Q: The target is RaiR, a transcriptional activator protein from Maritalea: MSAVVALKKLSHLQNTPLEKFHSIDEAETCLNYWADCFEVRHMAYLATDLAEKNPKTACLVTTYPKKWVKRYLECDYVSIDPVIKLAREHTRPFYWSECASDDADIKEFFDDAKAHGLGEQGLTIPIHGAKADKAMFSVASDLGVDEWQGFCAQHMGNLILFSLQYHMATIDVRGALLNRPKLKYREVEILYWIAEGKTAWETSRILDISEKTVEHGLKQIRSKFNATNTTHAVSLAFRFGILH

The starting binder is a nanobody, numbered sequentially along its chain: QVQLVESGGGLVQPGGSLRLSCAASGSIFSDYFYGWYRQAPGKQRELVAHIAVAGRTRYADSVKGRFTISRDNAKNTVYLQMNSLKPEDTAVYYCNEKERRYERGLLPREEGRDSWGQGTQVTVSS

In silico complex, binder last:
Amino acid sequence: MSAVVALKKLSHLQNTPLEKFHSIDEAETCLNYWADCFEVRHMAYLATDLAEKNPKTACLVTTYPKKWVKRYLECDYVSIDPVIKLAREHTRPFYWSECASDDADIKEFFDDAKAHGLGEQGLTIPIHGAKADKAMFSVASDLGVDEWQGFCAQHMGNLILFSLQYHMATIDVRGALLNRPKLKYREVEILYWIAEGKTAWETSRILDISEKTVEHGLKQIRSKFNATNTTHAVSLAFRFGILH
Amino acid sequence: QVQLVESGGGLVQPGGSLRLSCAASGSIFSDYFYGWYRQAPGKQRELVAHIAVAGRTRYADSVKGRFTISRDNAKNTVYLQMNSLKPEDTAVYYCNEKERRYERGLLPREEGRDSWGQGTQVTVSS
């Protein structure tokens, strides 16, 4: 993308807000597009506390490599992630270098992130909503320290503007994701085969469990969705993005 | 359904050691996050140790350096090695299994559903 086209697109963002996303696909497409426009390696959006009643999950939209997201979850990095911790405490943008520590867990976290393709530098913009809707927007780069600080100084206004507009554009998607029913792994497996047209008996044979176990799972699924029948639960599972 | 069966509790003198075991069945063991919690009489259940899918461990400050959590994926078993036991370690110890599954657009900060064992009593007294 030429520098002239990128500057025009950034100017347009200042004049015309992002439209609300109707799906996670739109949110991801937008994030990839603007990562390219800003010429940064990665962008990530994390909405951590959209309402006080459901603090157990967060909405994540990111251009990070899938291998990093998988590693992050498998290592339980959410429990020690210093960027999340600092974003809760600060109202201003901060560099990831400000999270540096002699703590072995924090050193491992950043080394592992680099090894999985996040890049050399990062900046996080905290978003603190008036009604406890909190998010953070992160940008990652391969630039050296001095070049990164120069880039951020030049583009800080646009990065902040984009982060705020992105946060507002995700409102319906993050609301839908955070309110969707949470199914056990086994329940998702059962629902998958039912959606493929299998009977409870056929599903039990495929999963090597009793038919009674499948029927119990279906009852739990219907209850969690507040669905009138299994067909209704399948429909809602597609609408919530639990099935694809 | 997953079933978690704890064993290895008992009475031990201060300074002694115990090894707790938690056998898991009915789930894909290697895909789950496991922990040990304890509850002393009149107190709330508290975290003792966690072990992530990738093997990273985390401990409560009160047990760090004395307790070690481990997992044996071949035996579907989680262990808690407890050394240098103190009277304040007296509690019922519970094994916990948590779903830690990535869903597109959602990052679990805590897993959504917990499975618990029945607990095993550990008593440290002279």

How does it sit?

A: All structures and outcomes here are computed, with each effect judged by comparing predicted interfaces rather than by measurement. The binder's CDR2 rests against target E74, C75 and D76. Its CDR3 makes backbone hydrogen bonds with target K56, A58 and L60 and covers the hydrophobic L73.

Q: What does R104L/G105R do in CDR3?

A: It underperforms the starting design, our baseline, in silico. Binder R104 forms salt bridges with target D25 and E28, and G105 bonds to target L60's backbone. The mutant has no reliable pose, so what replaces these contacts is unknown.

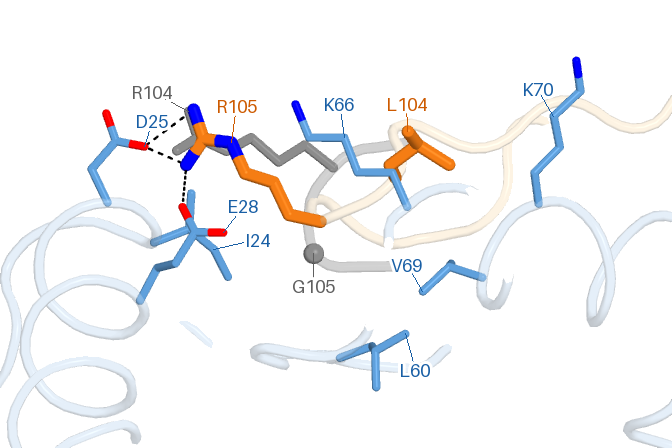
R104L/G105R near target D25, E28 and L60, with old side chains gray, new ones orange and target residues blue. In every panel, a dashed line is a polar contact in that particular model; only those that persist from model to model count as bonds in the text.

Q: And R56W/R104L?

A: This is a poorer predicted binder. In CDR2, R56 hydrogen-bonds to target C75, D76 and S79 and pairs with target D105. Tryptophan cannot supply that charge, but with two edits and an uncertain pose, the cause stays open.

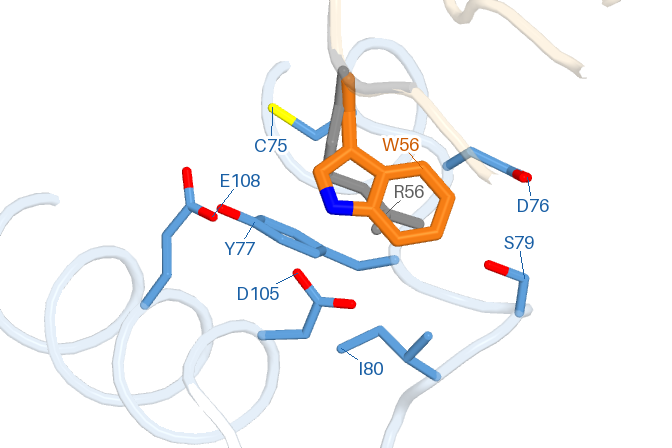
R56W, laid onto the earlier pose, near target C75, D76, S79 and D105.

Q: What about R104G/P108I?

A: It outperforms the baseline in silico and replaces it. Glycine gives up the salt bridges, and isoleucine trades proline's contact with target L73 for a light touch on target K56 and T57. Binder Y102 gains a hydrogen bond to target L60, and R100 reaches target L73. Added flexibility may let the loop settle differently.

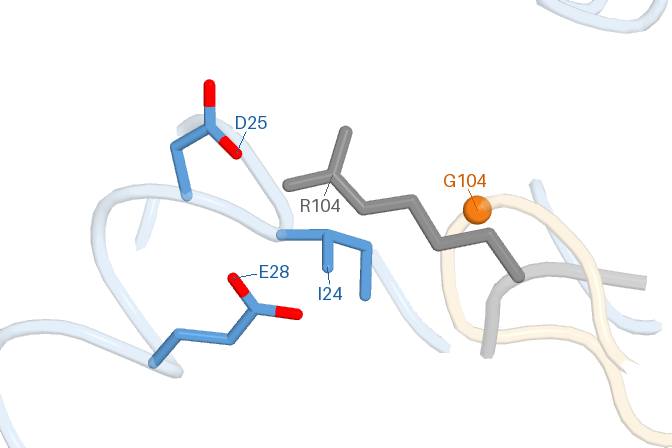
R104G near target I24, D25 and E28.

Q: How does F33S/E99Q fare?

A: It is expected to be a stronger binder, so both edits stay. In CDR1, F33 lies against target E74 and D76, while CDR3's E99 grazes target Y185. Neither replacement makes a lasting contact, leaving the gain unexplained.

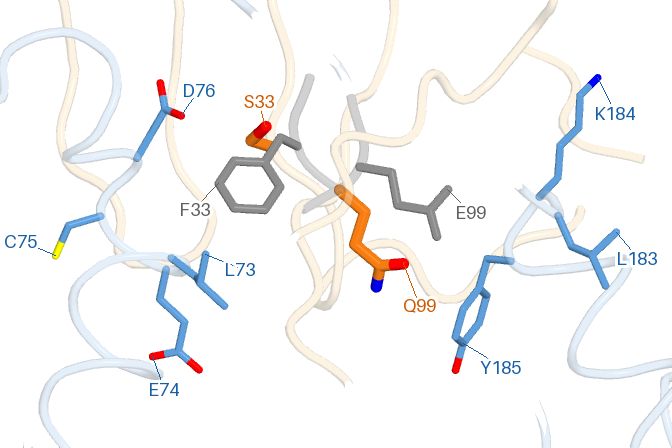
F33S/E99Q near target E74, D76 and Y185.

Q: Next, A52F/R58Y in CDR2?

A: The mutant underperforms badly in silico. Binder A52 nestles against target C75, and R58 pairs with target D76 and bonds to S79. No dependable pose emerges, though extra bulk or the lost charge could be responsible.

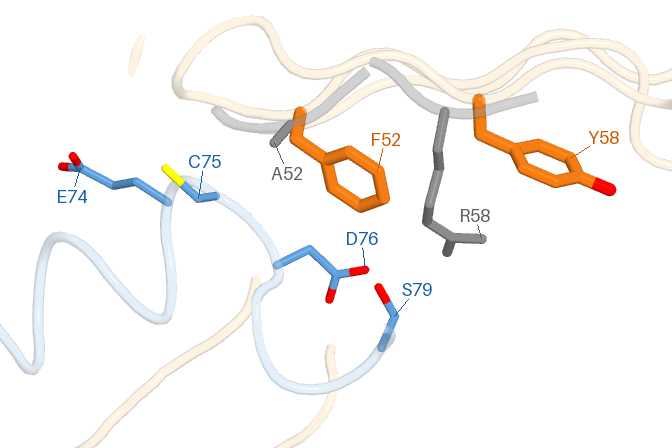
A52F/R58Y near target C75, D76 and S79.

Q: What happens with A54W/G105A?

A: A much weaker binder is expected. Alanine 105 keeps the bond to target L60 and adds contact with target I24. However, binder positions 53 and 54 lose their backbone bonds to target E74, although tryptophan still hydrogen-bonds to that residue. Its bulk may dislodge CDR2.

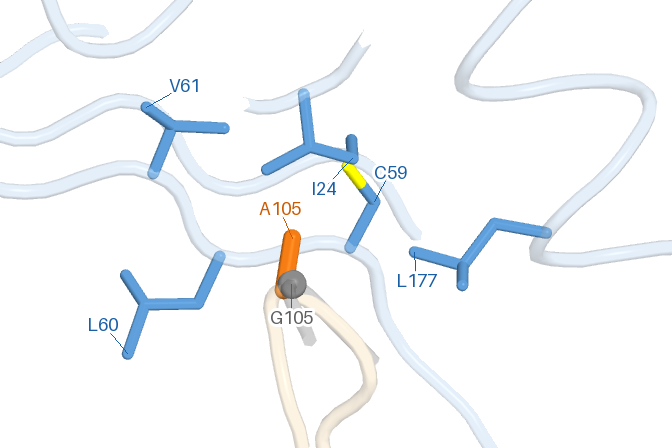
G105A near target I24 and L60.

Q: And D31N/Y32Q in CDR1?

A: It is a far poorer predicted binder, with no trustworthy pose. Binder D31 has no regular partner and Y32 only brushes target Y185, so direct contacts cannot account for the drop.

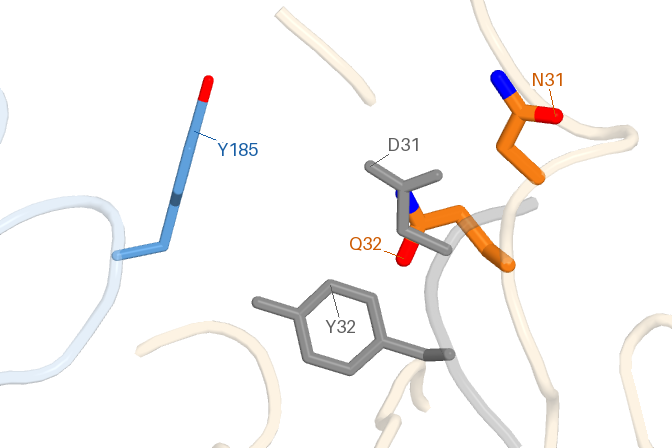
D31N/Y32Q near target Y185.

Q: What does R56K/G105L give?

A: It underperforms in silico, and the pose moves. Lysine pairs with target E108 but loses arginine's hydrogen bonds to target C75, D76 and S79 and approaches the like-charged target R71. Leucine touches target E28 without glycine's bond to L60. Binder R58 also loses its salt bridge, suggesting disruption across both loops.

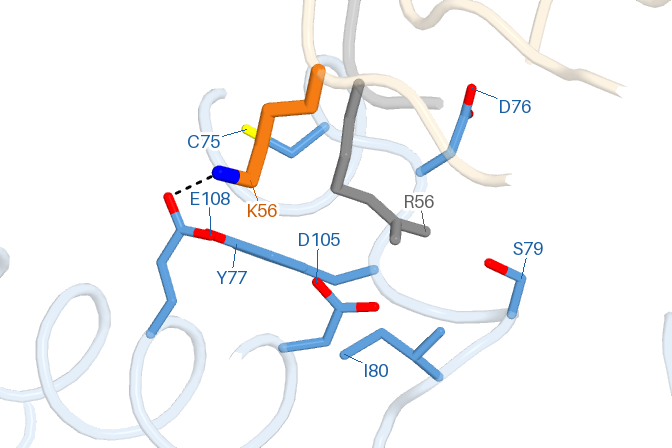
R56K near target C75, D76, S79 and E108.

Q: How about R101G/R109K in CDR3?

A: This mutant is expected to be a weaker binder. Position 101 skims target L73 either way. Lysine 109 keeps the backbone bond to target K56 but loses arginine's bond to target N54 and sits near target R88, where repulsion may count against it.

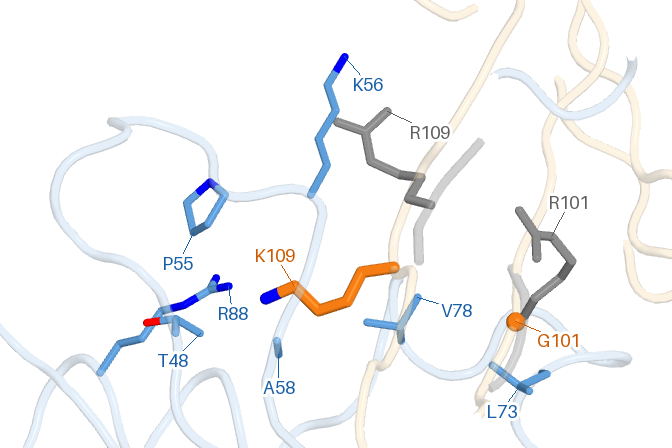
R101G/R109K near target K56, L73 and R88.

Q: And R100W/E110R?

A: It is a better predicted binder and becomes the baseline. Tryptophan gives up arginine's salt bridge with target D76, keeps contact with target L73 and V78, and adds target K56. A broad ring plausibly suits this largely hydrophobic patch. Position 110 has no steady partner before or after, though its edit may still contribute.

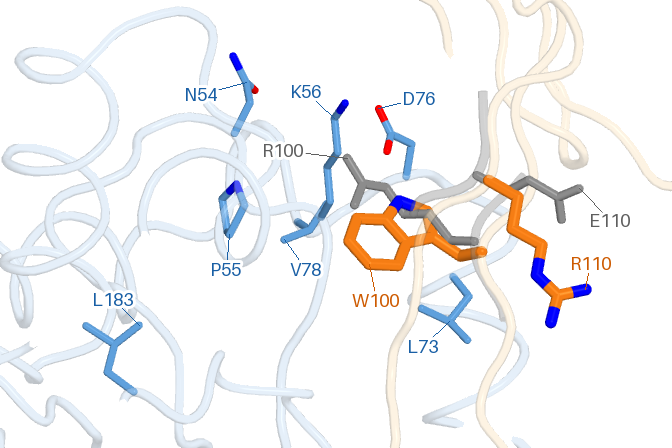
R100W/E110R near target K56, L73, D76 and V78.

Q: What about Y102F/L107I?

A: In silico it performs about the same, so the baseline stands. Phenylalanine loses the hydrogen bond to target L60 but still covers target L60 and V69. Isoleucine retains the backbone bond to target A58 and touches L60 instead of L73. Similar hydrophobic shapes seem tolerated.

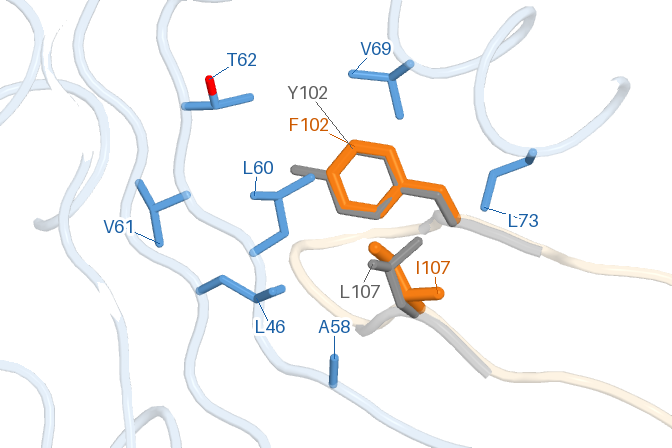
Y102F/L107I near target A58, L60, V69 and L73.

Q: And H50N/R109L?

A: Predicted binding is essentially unchanged, and neither edit is kept. Asparagine turns histidine's contact with target D76 into a hydrogen bond. Leucine preserves the backbone bond to target K56 while removing a like charge. Binder R56 loses hydrogen bonds, perhaps cancelling those gains.

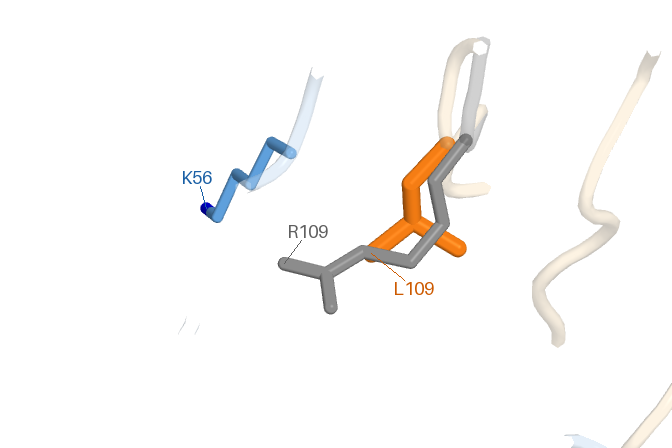
R109L near target K56, with the old binder laid onto the new pose.

Q: What does G105H/L107W do?

A: It underperforms by a wide margin in silico. Both backbone bonds survive, and the rings reach further, histidine to target I24 and V61, tryptophan to target V69 and Y72. Yet binder Y102 loses its hold on target L60, suggesting that the added bulk crowds it out.

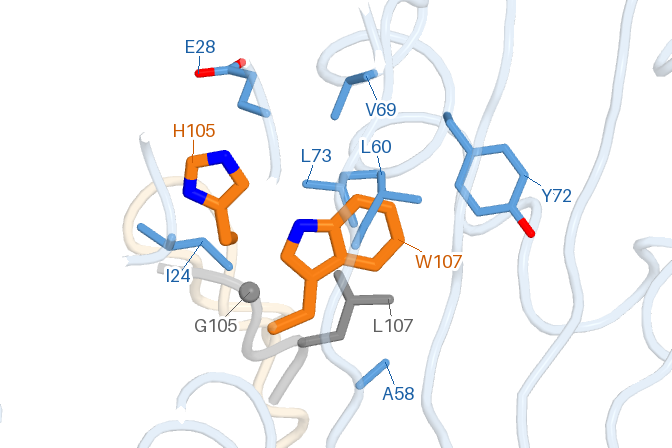
G105H/L107W near target I24, L60, V69 and Y72, with the old binder laid onto the new pose.

Q: How does V53F/L106R fare?

A: It is expected to be a much weaker binder. Phenylalanine keeps valine's contacts with target E74, while arginine swaps leucine's hydrophobic contact with target L177 for a bond to its backbone. Binder R56 also loses bonds to target D76 and S79. Either loss could matter.

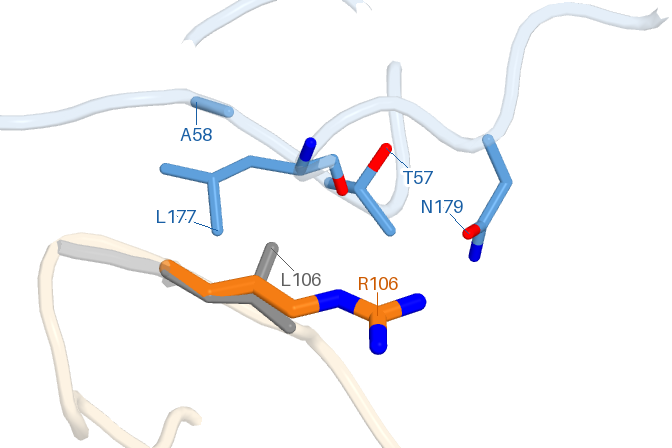
L106R near target L177.

Q: And A52S/K98Y?

A: This outperforms the baseline in silico and is carried forward. Serine stays against target C75 and adds a hydrogen bond to target E74's backbone. In CDR3, tyrosine replaces a lysine with no stable contact, touching and hydrogen-bonding to target D76. Both hydroxyls may help, although binder R56 loses its bond to target S79.

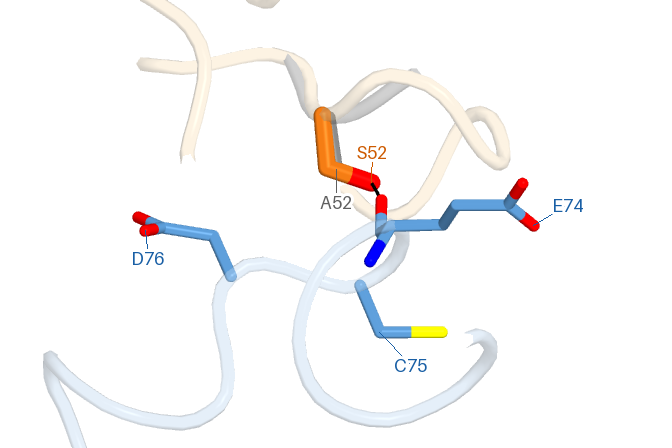
A52S near target E74, C75 and D76, with the old binder laid onto the new pose.

Q: What about S52Y/Y102Q?

A: It is a poorer predicted binder. Tyrosine 52 touches target C75 and D76 but lacks serine's bond to E74, and binder R58 switches its salt bridge from target D76 to D105. Glutamine only grazes target L60 and V69, probably covering them less well than a ring.

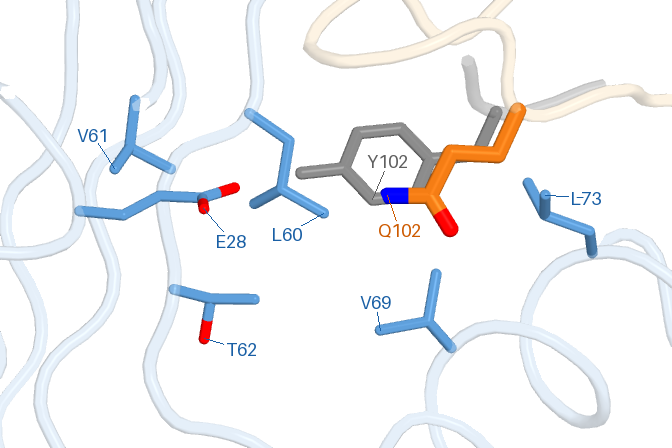
Y102Q near target L60, V69 and L73.

Q: And A54W/W100Y?

A: The mutant underperforms heavily in silico. Tryptophan 54 again displaces alanine's backbone bond to target E74. Tyrosine 100 still touches target L73 and V78, but loses W100's contact with target K56 and its hydrogen bond to target D76. Both A54W mutants fare badly, which casts suspicion on that edit without isolating it.

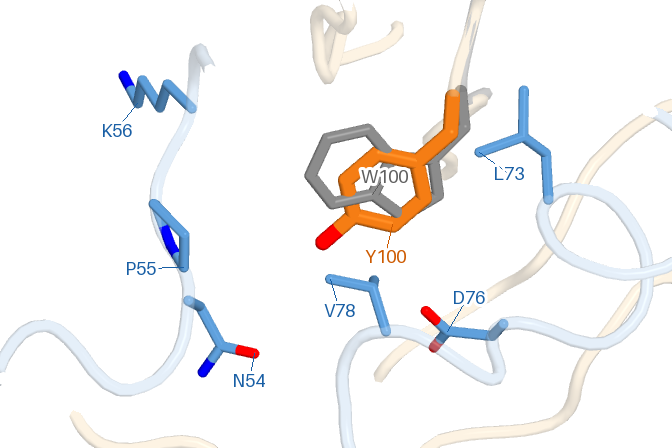
W100Y near target K56, L73, D76 and V78.

Q: Which design is best overall?

A: The one carrying F33S/A52S/K98Y/E99Q/R100W/R104G/P108I/E110R is a far better predicted binder than the start, with a confidently modelled interface: QVQLVESGGGLVQPGGSLRLSCAASGSIFSDYSYGWYRQAPGKQRELVAHISVAGRTRYADSVKGRFTISRDNAKNTVYLQMNSLKPEDTAVYYCNEYQWRYEGGLLIRREGRDSWGQGTQVTVSS

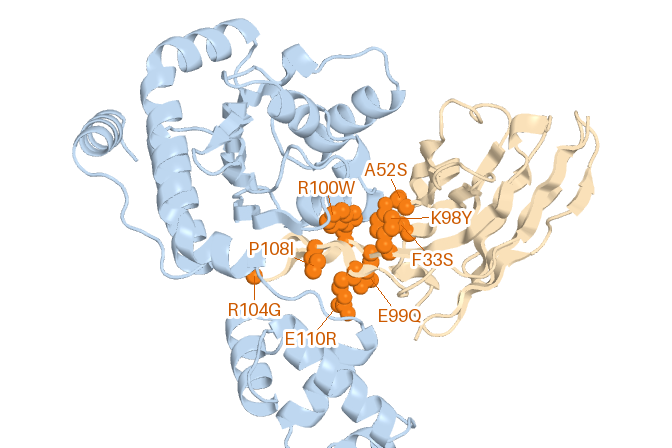
The final complex, with the target pale blue, the binder pale orange and side chains that differ from the start as orange spheres.

Q: What does this target want from a binder?

A: Since edits come in pairs, preferences at single positions are inferences. In CDR2, the predictions favor compact residues at 52 to 54, bonded to target E74's backbone, with arginines at 56 and 58 facing target D105 and D76.

In CDR3, they favor tyrosine at 98 and tryptophan at 100, both bonding to target D76, and an aromatic ring at 102 over target L60 and V69. Glycines suit 104 and 105, and aliphatic side chains suit 106 to 108. Binder positions 105, 107 and 109 supply backbone bonds to target L60, A58 and K56, while binder E111 and D114 pair with target K56 and K184.

The predictions disfavor large rings at 52 to 54 or 107, larger residues at 105, a charge at 106, and replacing either CDR2 arginine. Changing CDR1's D31 and Y32 together also looks risky, despite how little they touch the target.